# Tuning a minibinder against a DUF3168 domain-containing protein

The target is a DUF3168 domain-containing protein from unclassified Bacteroidota.

Target sequence: MKRIYEGVAKLIQDNVFEIAWIDQDTGQLEYYTLRPGLDFPAALIDVSYTDCQNNGAGQEQRCTVEINVRLVFEVWSEANMAAPESVRDLALSFYDIIDKVRLALHARKIATGEVLYRTSVRPERREDGLKVFNMSFRCKTTEK

Starting binder: SNPDFLEHRAARGEAERAFLQTIAEHGDRMSPEEILEALTDYYREVRRLVQSYQRRVEARRAQ

Co-folded model of the target and the binder:
């Protein structure tokens, strides 16, 4: 699990300079008082093993790994009333960054050899003024 | 938490204020490309500040 997390985090860090904060998703967006203890734009990574199958007579297992990346942005629309076009351009920049994360991860090999395939991108509705997208990936790994 | 986090938060707040002030004072005279360049420069600065903070936190843990 740790190696897969680190591999995903490294691909984002190396290829998407706009992402300032890369971390495990530990509930930073759900359990905060004034604001989350991170900076934006952020990528919050969750790794889970699903469907672990025994592979042979030993301790080896073949596992499906599901990775969720929450891409988190502050919204600027109310901070700038002087330039309506700038507000639109700032808001659209989120899609450019989301696409850079796709390019960094989809069909790409992490350091431990697993290849990631994107399975979905979904906006996450929130009431706290953050714009969040959930980008999900899948790979296969062998646990020995 | 602690002095490293407070120092980082202040530095990030300064960078954010400077970016927002640029847009507030000059945004109506800036092209879309100039607006996006200013945003990109701000994101690079935030990333630099976060990396500096994280290195300080790791160094303190190693003590």
């Amino acid at each position: 699990m740790k190696r897969i997390y680190e591999g995903v985090a490294k691909l984002i860090q190396d290829n998407v300079f706009e992402i300032a904060w890369i971390d495990q998703d530990t509930g930073q967006l759900e359990y905060y008082t004034l604001r989350p203890g991170l900076d934006f734009p952020a990528a919050l990574i969750d790794v889970s093993y699903t469907d672990c199958q025994n592979n042979g007579a030993g301790q080896e297992q073949r596992c499906t790994v599901e990775i969720n990346v929450r891409l988190v942005f502050e919204v600027w629309s109310e901070a700038n009333m002087a330039a309506p076009e700038s507000v639109r351009d700032l808001a659209l920049s989120f899609y450019d960054i989301i696409d850079k994360v796709r390019l960094a991860l989809h069909a790409r090999k992490i350091a431990t050899g697993e290849v990631l395939y994107r399975t979905s991108v979904r906006p996450e509705r929130r009431e706290d003024g953050l714009k969040v997208f959930n980008m999900s990936f899948r790979c296969k790994t062998t646990e020995k | 938490s602690n002095p490293d986090f407070l120092e980082h938060r202040a530095a990030r707040g300064e960078a954010e204020r400077a970016f927002l002030q640029t847009i507030a004072e000059h945004g109506d005279r800036m092209s879309p490309e100039e607006i996006l360049e200013a945003l990109t420069d701000y994101y690079r600065e935030v990333r630099r500040l976060v990396q500096s903070y994280q290195r300080r936190v790791e160094a303190r843990r190693a003590q």

Every structure and change in binding described here comes from a computational prediction, and none is an experimental observation.

## 1. Phe5Arg

The Phe5Arg variant is predicted to bind much more weakly than the starting design. Phe5, in the binder's first helix, has no lasting contact with the target, yet with arginine there the model cannot place the binder reliably. The contacts do not explain the drop, and the starting design remains the running best.

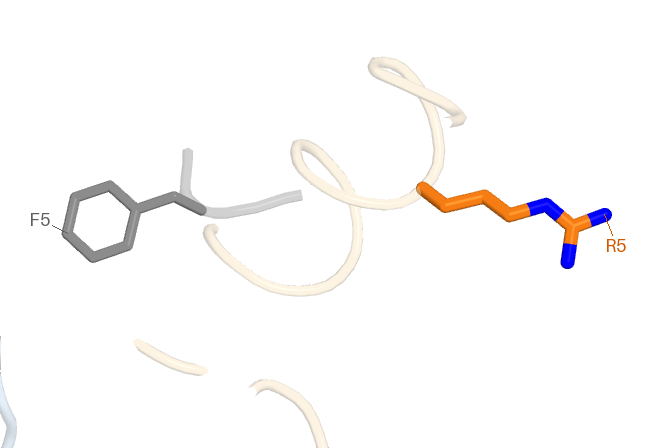
Phe5Arg laid onto the earlier pose, with the old side chain in gray and the new one in orange; target residues, blue in the close-ups, are too distant to be drawn here. The close-ups each come from a single predicted structure, whose polar contacts are dashed; the text goes by what most predictions agree on, which may be fewer bonds.

## 2. Arg44Tyr

Arg44Tyr also gives much weaker predicted binding. Arg44, in the binder's second helix, lies against Phe17 in a target loop. Tyrosine might seem a natural partner for that ring, but no dependable binding mode emerges. The site may need arginine's flexible reach or its positive charge, and Arg44 stays.

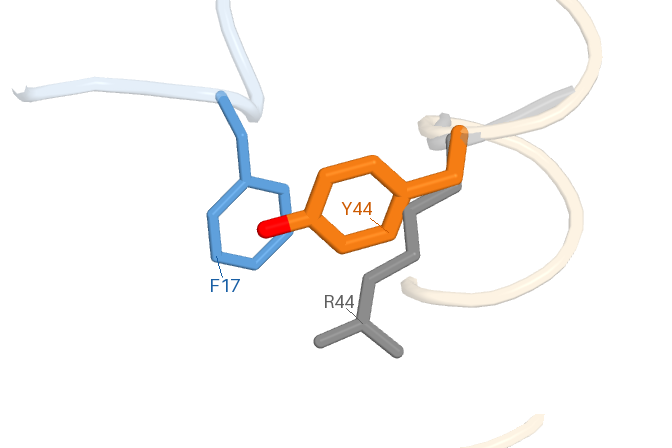
Arg44Tyr laid onto the earlier pose, beside the target's Phe17.

## 3. Ala24Lys

With Ala24Lys, the binder is predicted to bind more tightly. Ala24, in the first helix, only grazes the target's Ala82, while the longer lysine brushes Asn80 and Met81 as well. Elsewhere, the binder's Glu16 gains a hydrogen bond to the target's Trp76. The new contacts at position 24 are light, so some of the benefit may come from better seating of the helix. This variant becomes the running best.

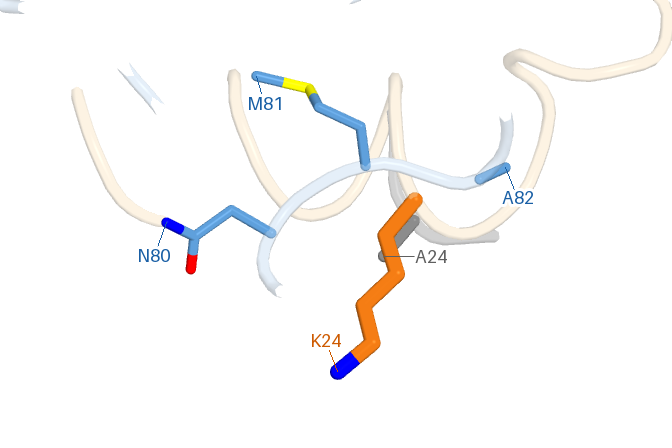
Ala24Lys with the target's Asn80, Met81 and Ala82.

## 4. Phe5Arg, Asp28Glu and Ile35Phe

Together, Phe5Arg, Asp28Glu and Ile35Phe are predicted to bind more weakly than the running best. The binder adopts a different pose. Position 35, in the second helix, leaves the target's Ser86 and Leu90 for Trp76 and Glu78. Arg5 hydrogen bonds to the target's Gln13, while Glu28 loses the aspartate's faint contact with Ala82 and Ala83. No single mutation can be blamed for the rearrangement, and none is kept.

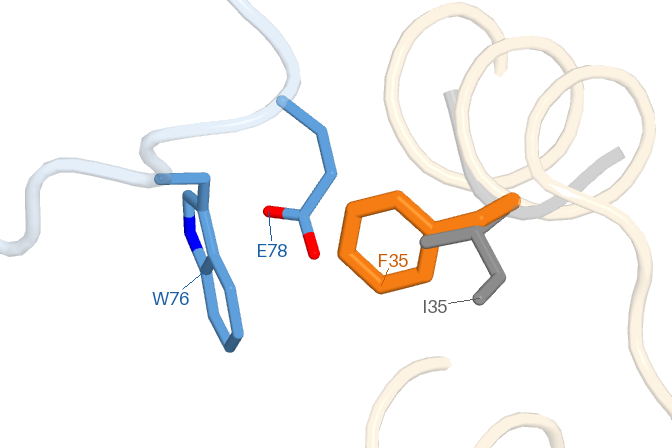
Ile35Phe with the target's Trp76 and Glu78, the old binder laid onto the new pose.

## 5. Phe5Arg

Added alone to the binder carrying Lys24, Phe5Arg is again predicted to bind much more weakly. Phe5 here just skims the target's Gly37, and the arginine variant has no well-defined placement. So light a contact hardly accounts for so large a loss. The running best is unchanged.

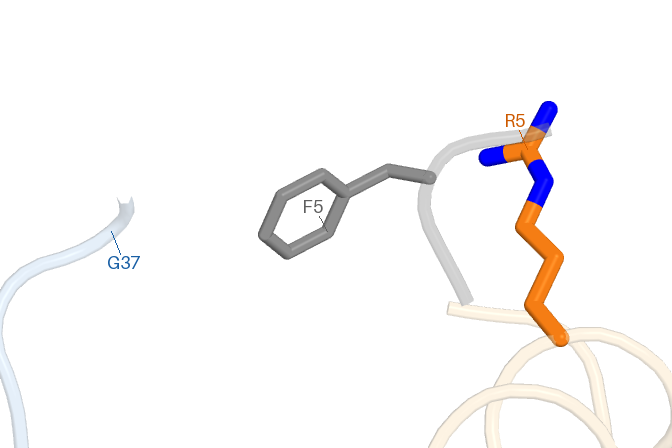
Phe5Arg laid onto the earlier pose, near the target's Gly37.

## 6. Ile35Phe

Ile35Phe on its own is predicted to bind more tightly. Isoleucine rests against Ser86 and Leu90 on a target helix, and phenylalanine keeps both while extending to Asp89. The broad ring probably covers this surface more fully.

Other contacts adjust. The binder's Glu16 settles against Trp76 and its Leu36 against Ser93, while Phe19 leaves Leu90 and Leu39 leaves Trp76. Phe35 joins Lys24 in the running best, showing that a mutation from an unfavorable combination can still help alone.

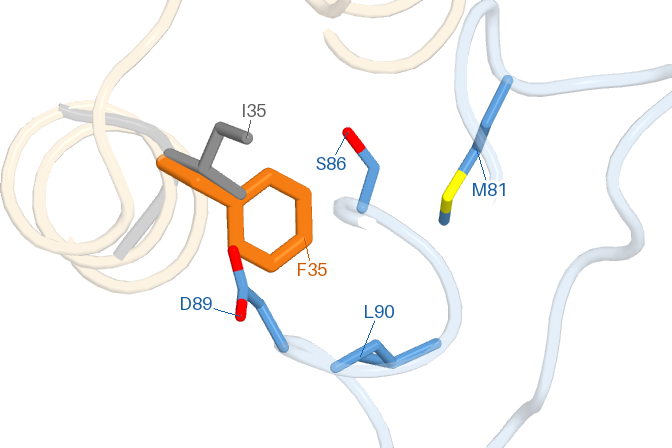
Ile35Phe among the target's Met81, Ser86, Asp89 and Leu90.

## 7. Glu16Asp, Ile23Leu and Asp28Glu

Combining Glu16Asp, Ile23Leu and Asp28Glu leaves predicted binding about the same. The shorter Asp16 still touches the target's Trp76 and stays near the like-charged Glu74, but loses the hydrogen bond. Leu23 trades isoleucine's contact with Met81 for a light touch on Ser86 and Leu90, and Glu28 sits more firmly against Ala83.

The binder's Arg9 gains salt bridges to Asp39 and Glu74, while its Leu36 and Leu39 lose contact with Ser93 and Leu90, respectively. Gains and losses may cancel, and the running best stands.

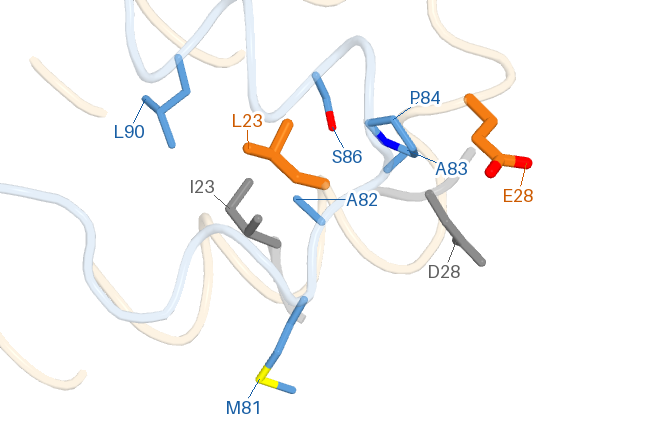
Ile23Leu and Asp28Glu near the target's Met81, Ala82, Ala83, Ser86 and Leu90.

## 8. Arg12Asn, Leu20Tyr and Tyr42Met

Predicted binding is much weaker with Arg12Asn, Leu20Tyr and Tyr42Met, and the model finds no convincing complex. The binder's Arg12 forms a salt bridge with the target's Asp39, which neutral asparagine cannot replace. Leu20 and Tyr42 meet the target's Trp76 from separate helices, so changing both reshapes the surface holding that ring. Either disruption could matter, and all three mutations are dropped.

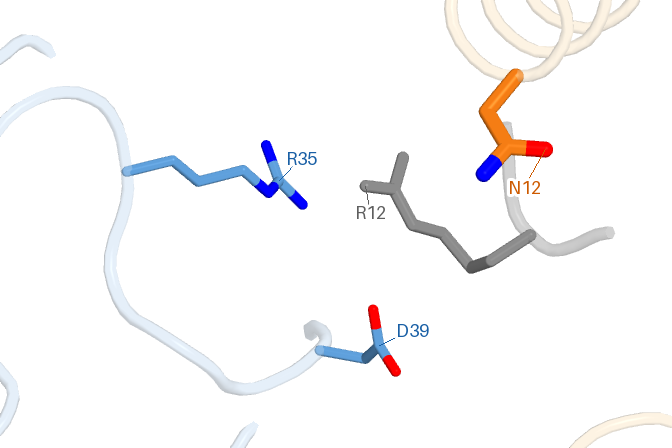
Arg12Asn laid onto the earlier pose, with the target's Arg35 and Asp39.

## 9. Val50Leu

The Val50Leu variant is predicted to bind much more weakly. Val50, in the second helix, nestles against the target's Ala20, Trp21 and Asp39. Leucine is also hydrophobic and only one carbon larger, yet it leaves the binder's position uncertain. The likely reading is that this spot suits valine's compact shape and has little room to spare. Val50 stays.

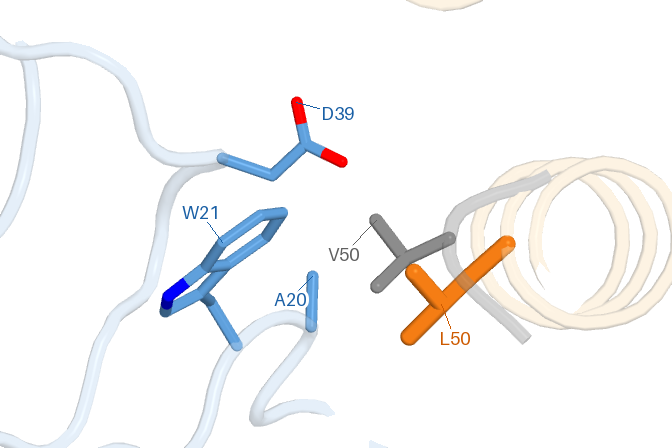
Val50Leu with the target's Ala20, Trp21 and Asp39.

## 10. Phe35Asn

Phe35Asn leads to weaker predicted binding. Asparagine keeps the contact with the target's Ser86 and makes a hydrogen bond to Asp89, but no longer reaches Leu90. The binder's Phe19 picks up Leu90 and Lys24 draws closer to Asn80 and Met81, while Glu16 loses its packing against Trp76. An exposed hydrogen bond, competing with water, seems a poor exchange for hydrophobic coverage. Phe35 is retained.

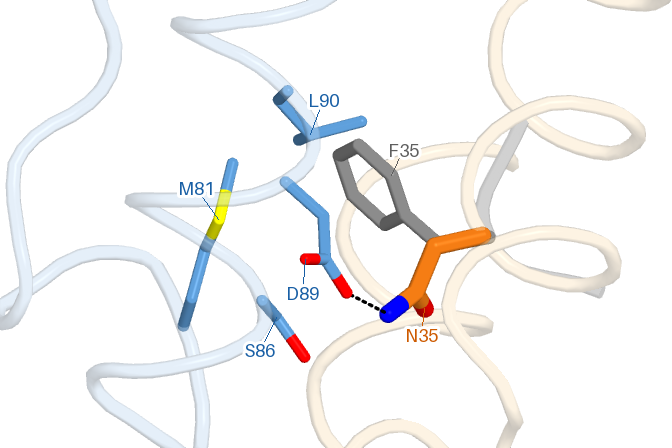
Phe35Asn among the target's Met81, Ser86, Asp89 and Leu90.

## 11. Leu20Met, Arg47Trp and Val50Leu

The variant with Leu20Met, Arg47Trp and Val50Leu is predicted to bind much more weakly, with no trustworthy pose. Leu20 normally touches the target's Trp76. Arg47, in the second helix, hydrogen bonds to the backbone of the target's Gln13, Val16 and Ile19, an arrangement tryptophan is unlikely to copy. Since Val50Leu causes a large drop alone, the result says little about the other two mutations. None is carried forward.

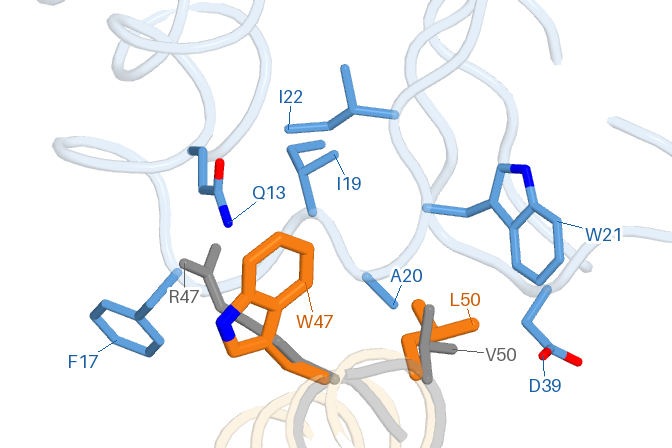
Arg47Trp and Val50Leu laid onto the earlier pose, near the target's Gln13, Phe17, Ile19, Ala20, Trp21 and Asp39.

## 12. Phe5Arg, Leu6Ile and Asp28Glu

With Phe5Arg, Leu6Ile and Asp28Glu, the design is predicted to bind more tightly. Arg5 gains a glancing contact with the target's Gly37, position 6 stays clear of the target, and Glu28 brushes Ala83 where aspartate brushed both Ala82 and Ala83. The binder's Lys24 now sits firmly against Ala82, while Thr40 leaves Phe17.

These small changes do not clearly explain the gain. Phe5Arg is unfavorable alone in earlier designs, so its effect appears to depend on the surrounding sequence, and no one mutation can take the credit. All three enter the running best.

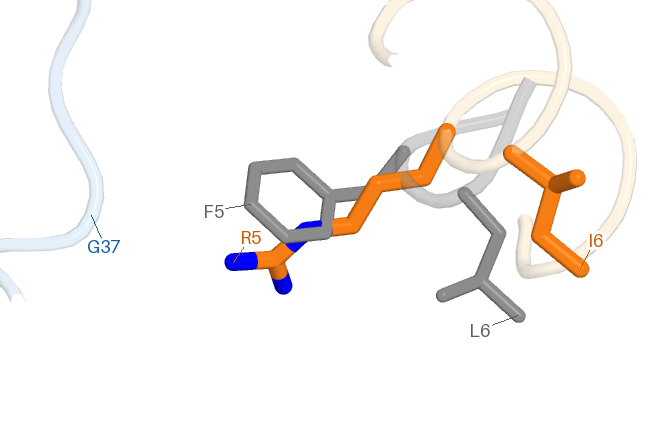
Phe5Arg and Leu6Ile near the target's Gly37.

## 13. Leu39Tyr, Arg47Tyr and Gln51Arg

Much weaker binding is predicted for Leu39Tyr, Arg47Tyr and Gln51Arg together, and the model cannot settle on a complex. All three lie in the second helix, where Leu39 meets the target's Leu90 and Gln51 grazes Gln13. Losing Arg47's backbone hydrogen bonds is a plausible cause, though a bulky tyrosine beside Leu90 could also contribute. The running best holds.

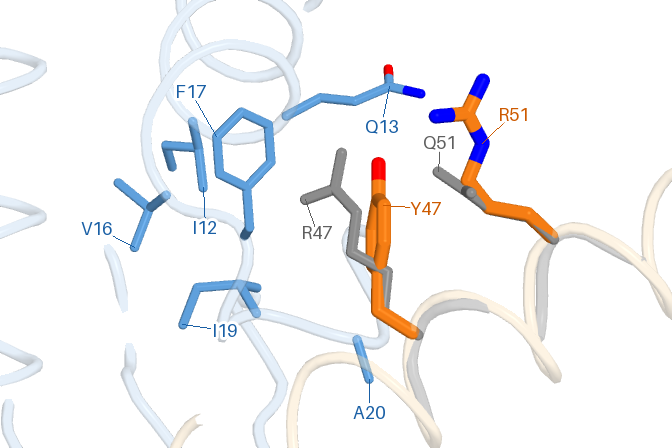
Arg47Tyr and Gln51Arg laid onto the earlier pose, with the target's Gln13, Val16, Phe17, Ile19 and Ala20.

## 14. Leu36Ala

Leu36Ala is predicted to bind much more weakly. Leu36, in the second helix, leans against Ser93 and Asp96 on a target helix, and alanine makes no lasting contact. The pose shifts: the binder's Leu39 gains Trp76, but Glu16 loses its packing there and Val46 leaves Ala20. Although its partners are polar, leucine's bulk seems to brace the binder in position, and it stays.

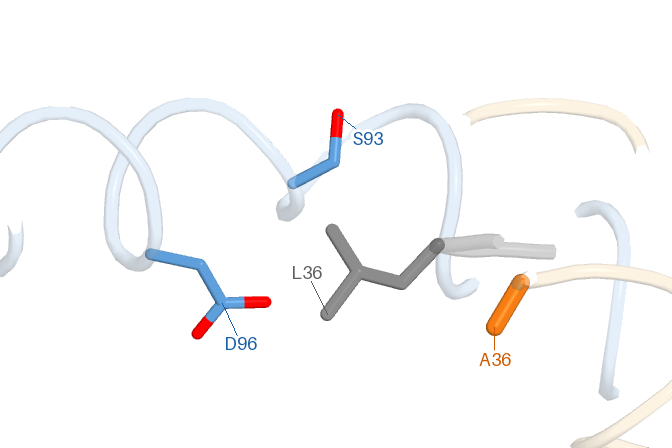
Leu36Ala with the target's Ser93 and Asp96.

## 15. Glu16Arg, Phe35Val and Tyr43Phe

Glu16Arg, Phe35Val and Tyr43Phe combine to give much weaker predicted binding and an unresolved pose. Arginine could in principle attract the target's Glu74, but it replaces a glutamate that hydrogen bonds to Trp76. Valine removes the ring spanning Met81, Ser86, Asp89 and Leu90. Phenylalanine strips the hydroxyl from Tyr43, which sits against Glu18, Pro41 and Ile97. The effects cannot be separated, and none of the mutations is kept.

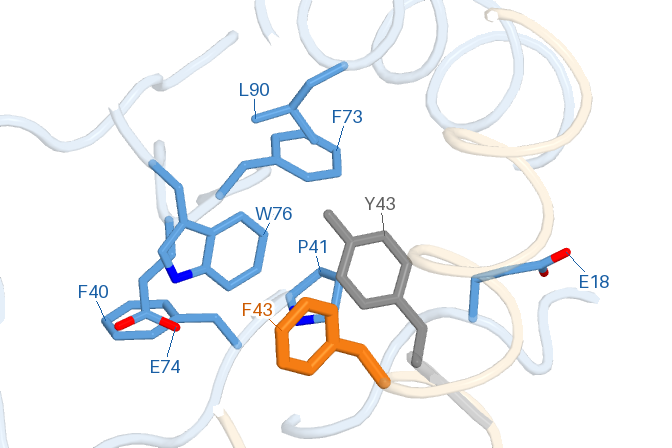
Tyr43Phe laid onto the earlier pose, near the target's Glu18, Phe40, Pro41, Phe73 and Trp76.

## 16. Arg44Gln

With Arg44Gln, the binder is predicted to bind much more weakly. In the running best, Arg44 lies against the target's Phe17 and forms a salt bridge with Glu18, despite the nearby positive Lys100. The glutamine variant takes a different pose, in which the new residue only skims Leu90. Tyrosine and glutamine both lack the charge, which suggests that it matters alongside arginine's length. Arg44 remains.

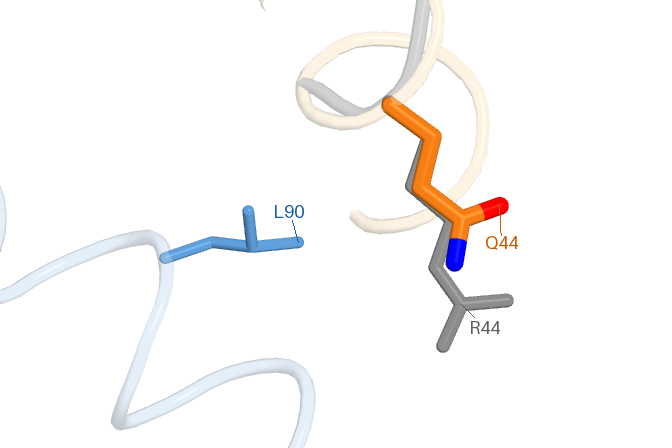
Arg44Gln with the target's Leu90, the old binder laid onto the new pose.

## 17. Tyr43Leu

Tyr43Leu yields much weaker predicted binding. From the middle of the second helix, Tyr43 bridges the target's loop residues Glu18 and Pro41 and its helical Ile97. With leucine, no reliable placement is found. A shorter, branched side chain probably cannot span the same space, so hydrophobicity alone appears insufficient. The running best keeps tyrosine.

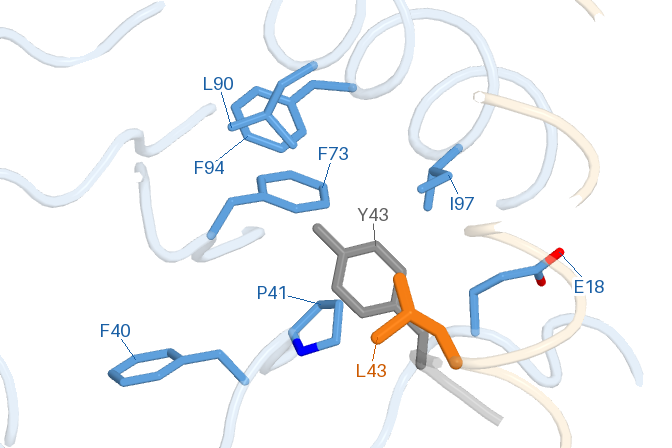
Tyr43Leu laid onto the earlier pose, near the target's Glu18, Pro41, Phe94 and Ile97.

## 18. Tyr43His

The Tyr43His variant is likewise predicted to bind much more weakly. The binder docks differently, with histidine against the target's Leu90 instead of Glu18, Pro41 and Ile97. A smaller, more polar ring is apparently no substitute, so tyrosine stays. Its full size and perhaps its hydroxyl may matter, though Tyr43Phe has only been tried alongside other mutations.

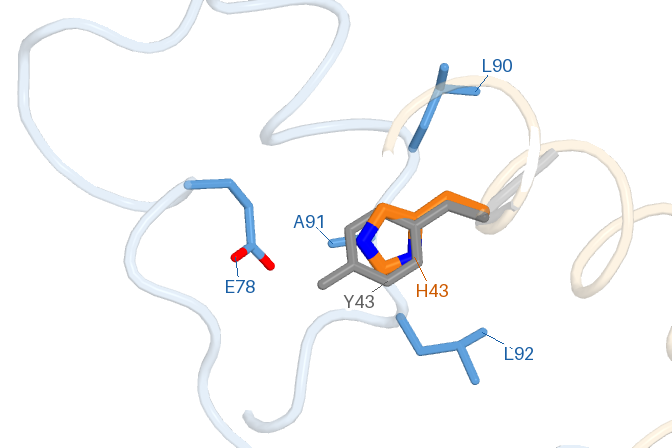
Tyr43His with the target's Glu78, Leu90, Ala91 and Leu92, the old binder laid onto the new pose.

## 19. Arg47Glu

Predicted binding becomes much weaker with Arg47Glu, and the model offers no credible pose. Arg47 lies along the target's Gln13, Phe17 and Ala20 while hydrogen bonding to the backbone of Gln13, Val16 and Ile19. Arginine is well suited to donating such bonds to carbonyl oxygens. Glutamate cannot donate them and would bring a negative charge toward those oxygens, which likely explains the loss. Arg47 is kept.

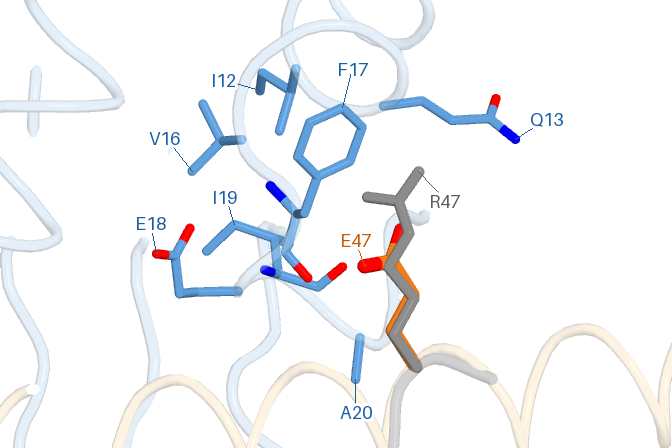
Arg47Glu laid onto the earlier pose, with the target's Gln13, Val16, Phe17, Glu18, Ile19 and Ala20.

## What this target wants from a binder

The best design overall is variant 12, which carries Phe5Arg, Leu6Ile, Ala24Lys, Asp28Glu and Ile35Phe. Its interface is modelled with confidence, and it is predicted to bind much more tightly than the starting design.

Final binder: SNPDRIEHRAARGEAERAFLQTIKEHGERMSPEEFLEALTDYYREVRRLVQSYQRRVEARRAQ

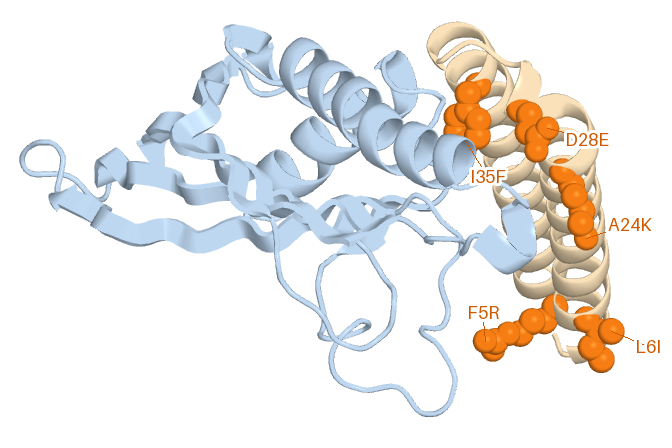
The final complex, with the target in pale blue, the binder in pale orange and side chains that differ from the start as orange spheres.

The predictions favor preserving the core of the binder's second helix. That means a full tyrosine at 43 against the target's Glu18, Pro41 and Ile97, arginine at 44 for Phe17 and Glu18, arginine at 47 for the neighboring backbone, and compact valine at 50 beside Ala20 and Trp21. Along the target helix bearing Leu90, they favor hydrophobic bulk, with phenylalanine at binder position 35 and leucine at 36.

The binder's Glu16, Phe19, Leu20 and Tyr42 surround the target's Trp76, while His8 and Arg12 engage Asp39, though none of these is tested alone. At the edge, the longer lysine is preferred to alanine at position 24, and Arg5, Ile6 and Glu28 are supported only as a group.

The predictions argue against removing either arginine at 44 or 47, shrinking the side chains at 36 or 43, enlarging Val50, and trading Phe35's ring for a small polar group.